Designing a minibinder for a bacterial metallopeptidase family protein

The surface to be covered is a patch of helices and adjoining loops on a bacterial metallopeptidase family protein. Its partner is a 64-residue minibinder. All structures and effects on binding described here are computed, not measured in a laboratory.

Target sequence: MRVTDEEFELLVEEALDSIPEGFHKYLQEVAVDVEDMPDAAVCRDLKIRDPRTLLGLYHGTPLTKRHVEAPFRYPERIVLYKANIENMCRSRARMVEQIRKTVLHEVGHHFGLGERQLRELGY

Starting binder: SEKEEKTKEFEDLIKKYEKYLTEEDIKEFNEQFEKVLNNATSILKIERIILLIKQLIEKKKERQ

Co-folded model of the target and the binder:
């Protein structure tokens, strides 16, 4: 199902509003950006063979890697890949739920949860 | 400190629900909590890992 960029931004707002209240304080510090598709460099770095499978990506200082240099603080952000989410959703409601799951999945990964744990949570 | 308060909160959570958890579960949760505790730049990140672990514990409790 295809939507305009403006419509997609409204769906993102709705999805973020539906996230459990305990996460809202954290998400206020995280930008949520939208791109159409992951570029070739992203897919190469993540060793993804099919760019259509990547729904979102957490971009920020990993909790497990950084305190070597302390340059300016960079904003934490999640990128959503609009075309890939559209391709798997047949309704507005499905798209809102998929956006919600994608955001929570990327947050969980950032905190070191494995795929098994994320599946148990439904994220 | 706030970090000490959150560490106690985490430890109390594990102790309260340990009968639903395997030794492997507890090891995994301790490792995940310690990584966030040692690398977090804000208390909100520590609160977030505690919430995620609590949700995982609730899922394990439901299976029993």
């Amino acid at each position: 199902m295809r939507v305009t960029d403006e419509e997609f931004e409204l769906l993102v707002e709705e999805a973020l509003d539906s996230i459990p209240e305990g996460f809202h304080k954290y998400l206020q510090e995280v930008a949520v950006d939208v791109e159409d598709m992951p570029d070739a460099a992203v897919c190469r770095d993540l060793k993804i063979r099919d760019p259509r499978t990547l729904l979102g990506l957490y971009h920020g200082t990993p909790l497990t890697k950084r305190h070597v240099e302390a340059p300016f603080r960079y904003p934490e952000r999640i990128v959503l890949y609009k075309a890939n989410i559209e391709n798997m959703c047949r309704s507005r409601a499905r798209m809102v739920e998929q956006i919600r799951k994608t955001v929570l999945h990327e947050v969980g990964h950032h905190f070191g949860l494995g795929e098994r744990q994320l599946r148990e949570l439904g994220y | 400190s706030e970090k000490e308060e959150k560490t106690k909160e985490f430890e109390d959570l594990i102790k309260k629900y340990e009968k639903y958890l395997t030794e492997e579960d507890i090891k995994e949760f301790n490792e995940q909590f310690e990584k966030v505790l040692n690398n977090a730049t804000s208390i909100l990140k520590i609160e977030r890992i505690i919430l995620l672990i609590k949700q995982l514990i609730e899922k394990k409790k439901e299976r029993q």

Each variant is built from, and compared with, the best design so far, called the template. The first template is the starting binder, which has no reliably predicted position on the target.

1. Were the binder to carry I49F+Q55W+K59D, how would it fare? Likely worse than the template. All three substitutions lie in helix 3, but neither design docks convincingly, so contacts cannot explain the loss.

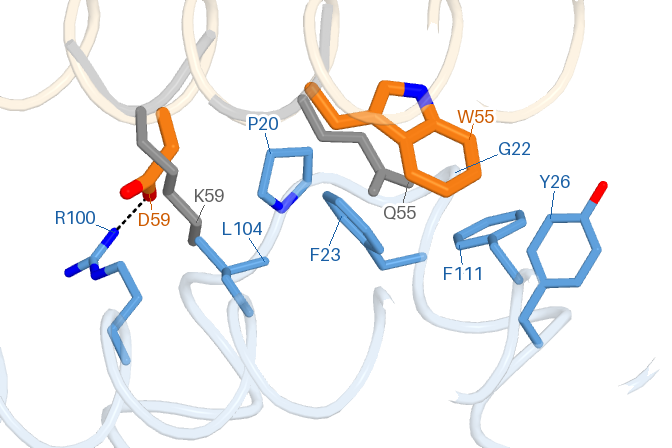
Q55W+K59D with target F23, Y26 and F111, showing old side chains in gray, new ones in orange and target residues in blue. Here and below, any dashes link polar atoms that lie close in one sampled model; a bond that most other predictions lack is treated as absent in the text.

2. How does I49A+K59A alter the interaction? The predicted interaction is diminished. Two helix 3 side chains shrink to alanine, and the placement stays too uncertain to say what they contributed.

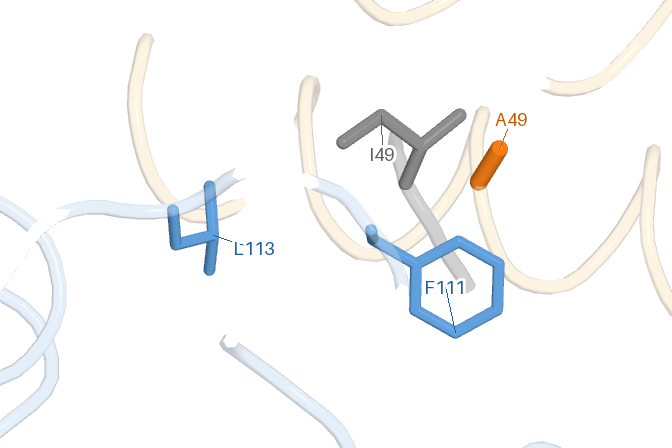
I49A with target F111 and L113.

3. Does L44V+L56G help or harm binding? It is predicted to harm. Glycine may loosen helix 3, though there is still no dependable interface to inspect.

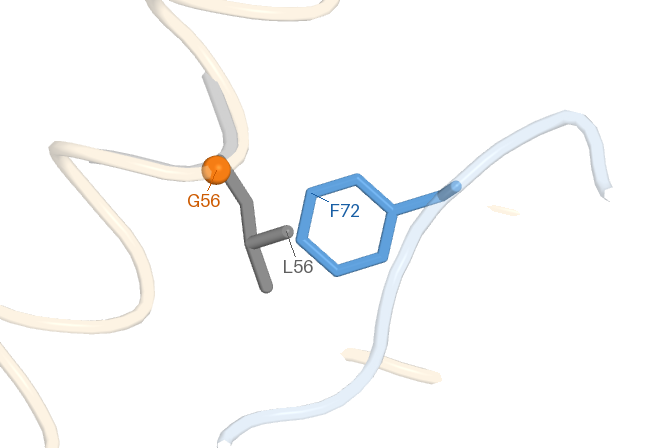
L56G with target F72.

4. Does F29I+K45T+L51V favour or disfavour binding? The prediction disfavours it. Helices 2 and 3 receive beta-branched residues, which generally suit helices less well, but the docking remains unresolved and offers no explanation.

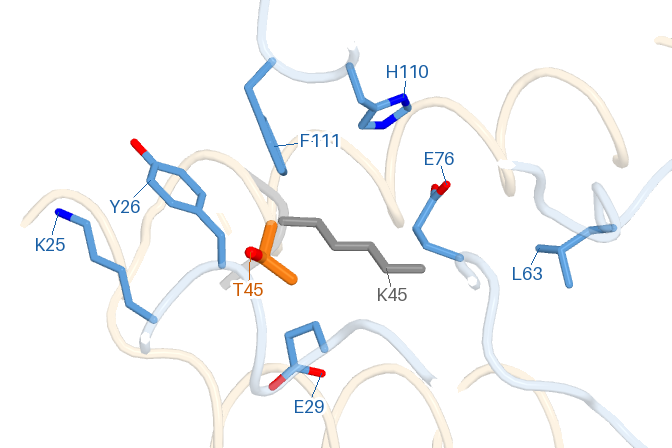
K45T with target Y26, L63 and F111.

5. How would a binder carrying F29Y+K45E fare? Likely better, and it becomes the template. A credible pose appears, in which E45 on helix 3 forms a salt bridge with target R66 and rests against target F111. Y29 on helix 2 only grazes target Q117. Swapping a positive charge for a negative one beside an arginine plausibly helps, although neither substitution is tested alone.

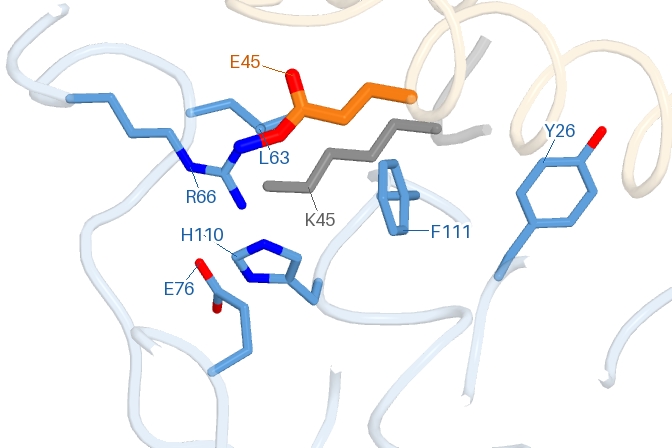
K45E with target R66 and F111.

6. What does Q32H+E47Y do to the interaction? It is greatly diminished in the prediction. In the template, Q32 on helix 2 hydrogen-bonds to the target's G112 backbone and Q117, while E47 on helix 3 pairs with target K25 and lies against target Y26. The variant cannot be placed reliably, perhaps because those polar links are disturbed.

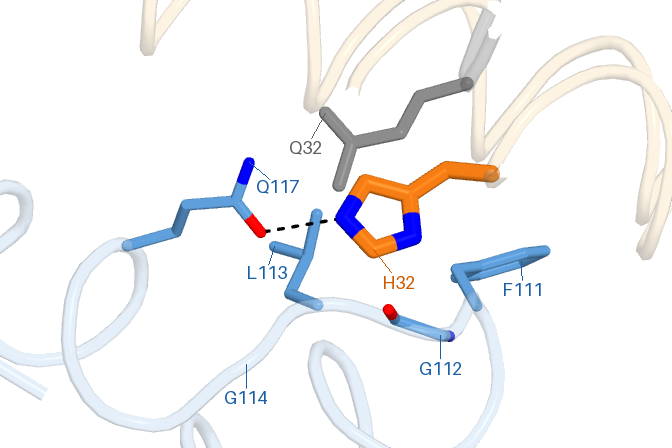
Q32H with target G112 and Q117.

7. Is E45W+L52P a help or a harm? A large harm to predicted binding, leaving the pose uncertain. Tryptophan cannot replace the salt bridge to target R66. Proline removes a leucine that sits against target F23 and L113, and probably also distorts helix 3.

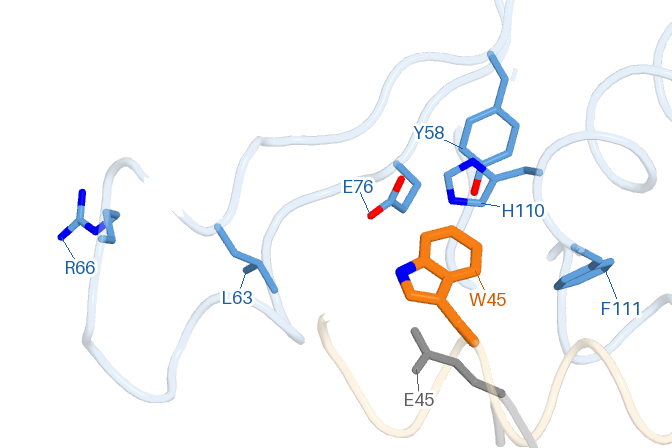
E45W with target L63, R66 and F111.

8. Is binding favoured or disfavoured by K35M+E45L+L52F? It is predicted to be disfavoured, again without a trustworthy pose. K35 on helix 2 only brushes target T64, so the likelier causes are the lost charge at 45 or a ring too bulky for the space at 52.

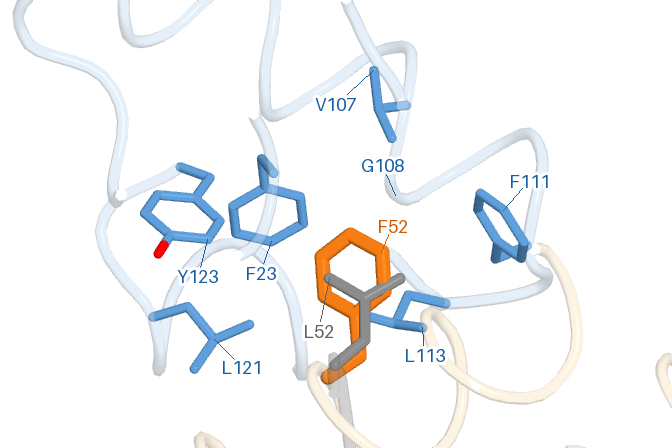
L52F with target F23, F111 and L113.

9. Were the binder to carry L44E+R48F+Q55M, how would it compare? Likely far better, and this is the new template. F48 gives up arginine's hydrogen bond to the target Y26 backbone, but keeps contact with target F23, Y26 and F111 and adds V107. M55 stays against target F23 and trades a hydrogen bond to target Y123 for packing. E44 retains little of leucine's contact with target K25 and Y26. Nonpolar side chains at 48 and 55 seem to suit this aromatic patch, though the credit cannot be divided.

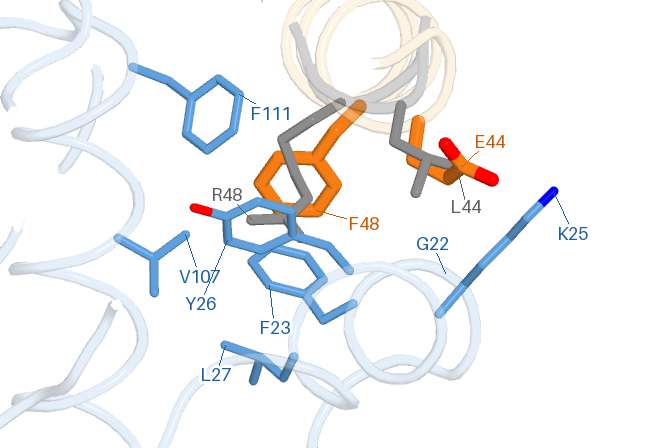
L44E+R48F with target F23, K25, Y26, V107 and F111.

10. How does E44R+F48W change the interaction? The computed interaction is diminished. R44 gains a salt bridge to target E29, and W48 adds target L27 to phenylalanine's contacts. Elsewhere, binder L51 meets target F23, while binder E28 leaves target Q117. These contacts do not readily explain the decline: touching more residues need not mean fitting better.

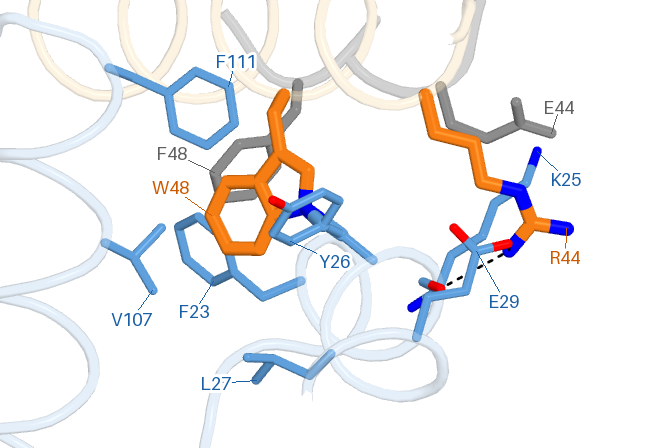
E44R+F48W with target Y26, L27, E29 and F111.

11. Does T41W+F48V help or harm? It helps predicted binding, and both substitutions enter the template. Loop residue T41 has no lasting contact, whereas W41 lies against target T61, R66 and R73. V48 loses target V107 but keeps F23, Y26 and F111. Binder E44 and L51 settle against target K25 and F23 respectively, while binder E47 loses its salt bridge. Either the new loop contact or a closer fit around valine could account for the gain.

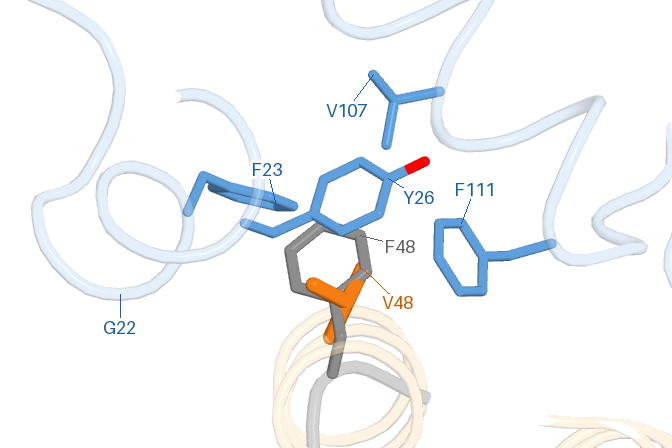
F48V with target F23, Y26, V107 and F111.

12. Does M55W+L56R favour or disfavour binding? It strongly disfavours modelled binding, and the binder docks differently. In the template, M55 meets target F23 and Y123, and L56 meets target L113, Q117 and L121. Now W55 lies by target L63 and F111, with R56 near the like charge of target K25. The original site probably cannot accept the added bulk, the charge, or both.

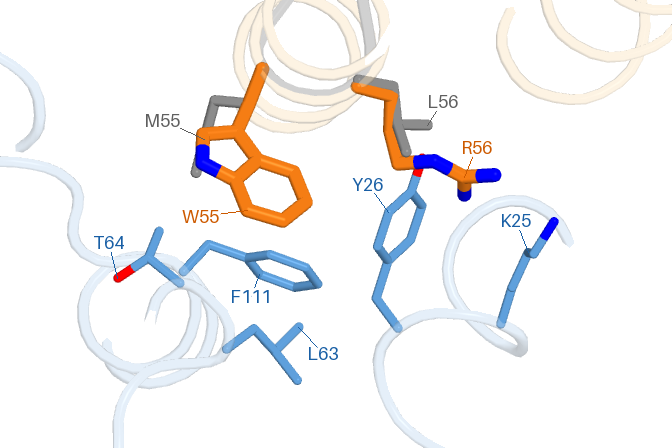
M55W+L56R with target K25, Y26, L63 and F111.

13. How would the binder fare with Q32I+E44Q+L56S? Likely far worse than the template. The pose shifts, and I32 lies against target L113, Q117 and L121, the former partners of L56, without glutamine's hydrogen bonds. S56 keeps only target L121, bonding to its backbone, while Q44 still meets target K25. Losing a polar anchor and a hydrophobic one together may be the cause.

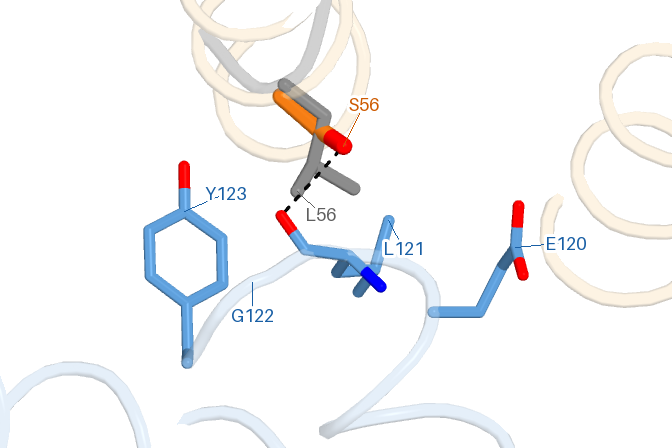
L56S with target E120, L121 and Y123.

14. How does E28N+W41L affect the interaction? It is expected to be sharply diminished. E28 on helix 2 forms a salt bridge with target R116 and a hydrogen bond with target Q117, and N28 keeps neither. L41 merely skims target L63 in place of tryptophan's contacts. Binder Q32 and V36 also lose contacts, which suggests that helix 2 is less well seated.

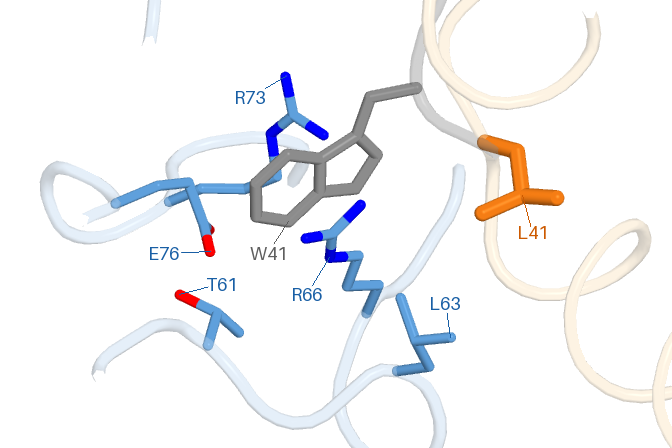
W41L with target T61, L63, R66 and R73.

15. Would E28D+L52H+K60I help or harm? It greatly harms predicted binding, and no clear pose remains. Aspartate shortens the reach toward target R116, and histidine brings polarity to a site lined by target F23, F111 and L113. Replacing K60 on helix 3 removes a possible repulsion from target R116, but also a salt bridge to target E120. Any of these could matter.

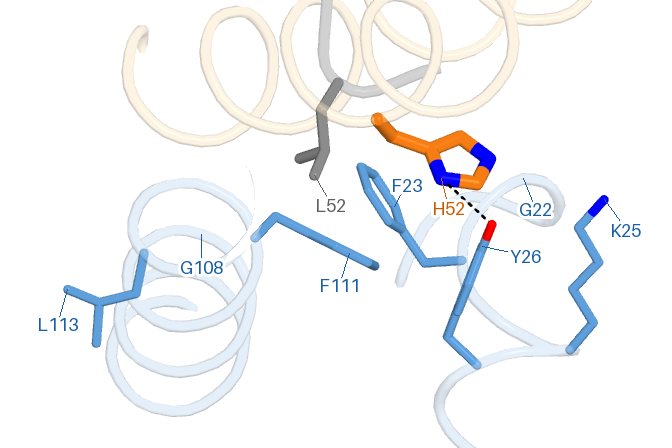
L52H with target F23, F111 and L113.

16. Does W41T+I43V favour or disfavour binding? It does neither appreciably in the prediction, so the template stays. T41 keeps only a faint contact with target R66, and position 43 on helix 3 has no consistent partner with either side chain. Tryptophan's contacts thus look dispensable. That points toward F48V for the gain in variant 11 and E28N for the loss in variant 14, without proving either.

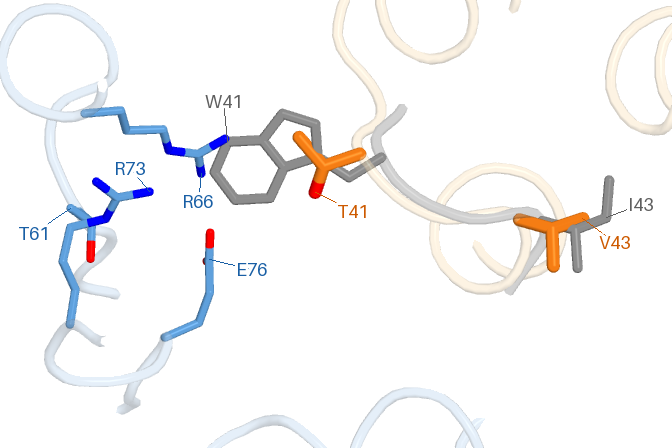
W41T+I43V with target T61, R66 and R73.

The best design is variant 11, which is predicted to bind far better than the start and differs from it by F29Y+T41W+L44E+K45E+R48V+Q55M.

Final binder: SEKEEKTKEFEDLIKKYEKYLTEEDIKEYNEQFEKVLNNAWSIEEIEVIILLIKMLIEKKKERQ

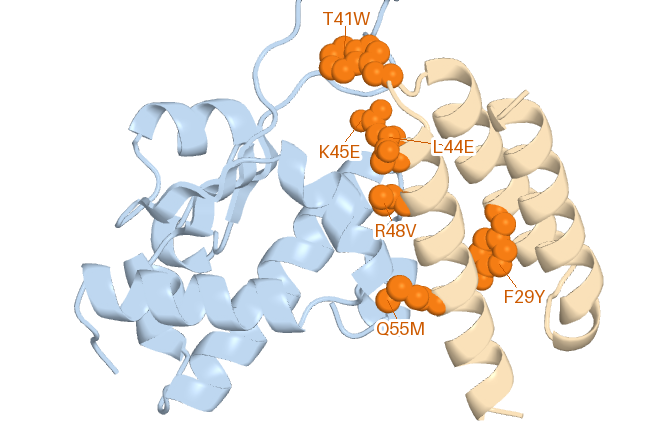
The final complex, with the target in pale blue, the binder in pale orange and side chains that differ from the start as orange spheres.

The predictions favour a binder whose helix 3 presents moderately sized nonpolar side chains, V48, L51, L52, M55 and L56, to the target's F23, Y26, F111, L113, L121 and Y123. Around that core they favour matched polar groups: glutamate at 45 for target R66, glutamate at 28 for target R116 and Q117, and glutamine at 32 for the target's G112 backbone and Q117. Tryptophan at 41 extends the interface but appears optional.

Because the substitutions come in groups, the warnings are inferences. The predictions argue against replacing those polar anchors, placing tryptophan at 48 or 55, putting proline or an aromatic ring at 52, and making position 56 small or charged.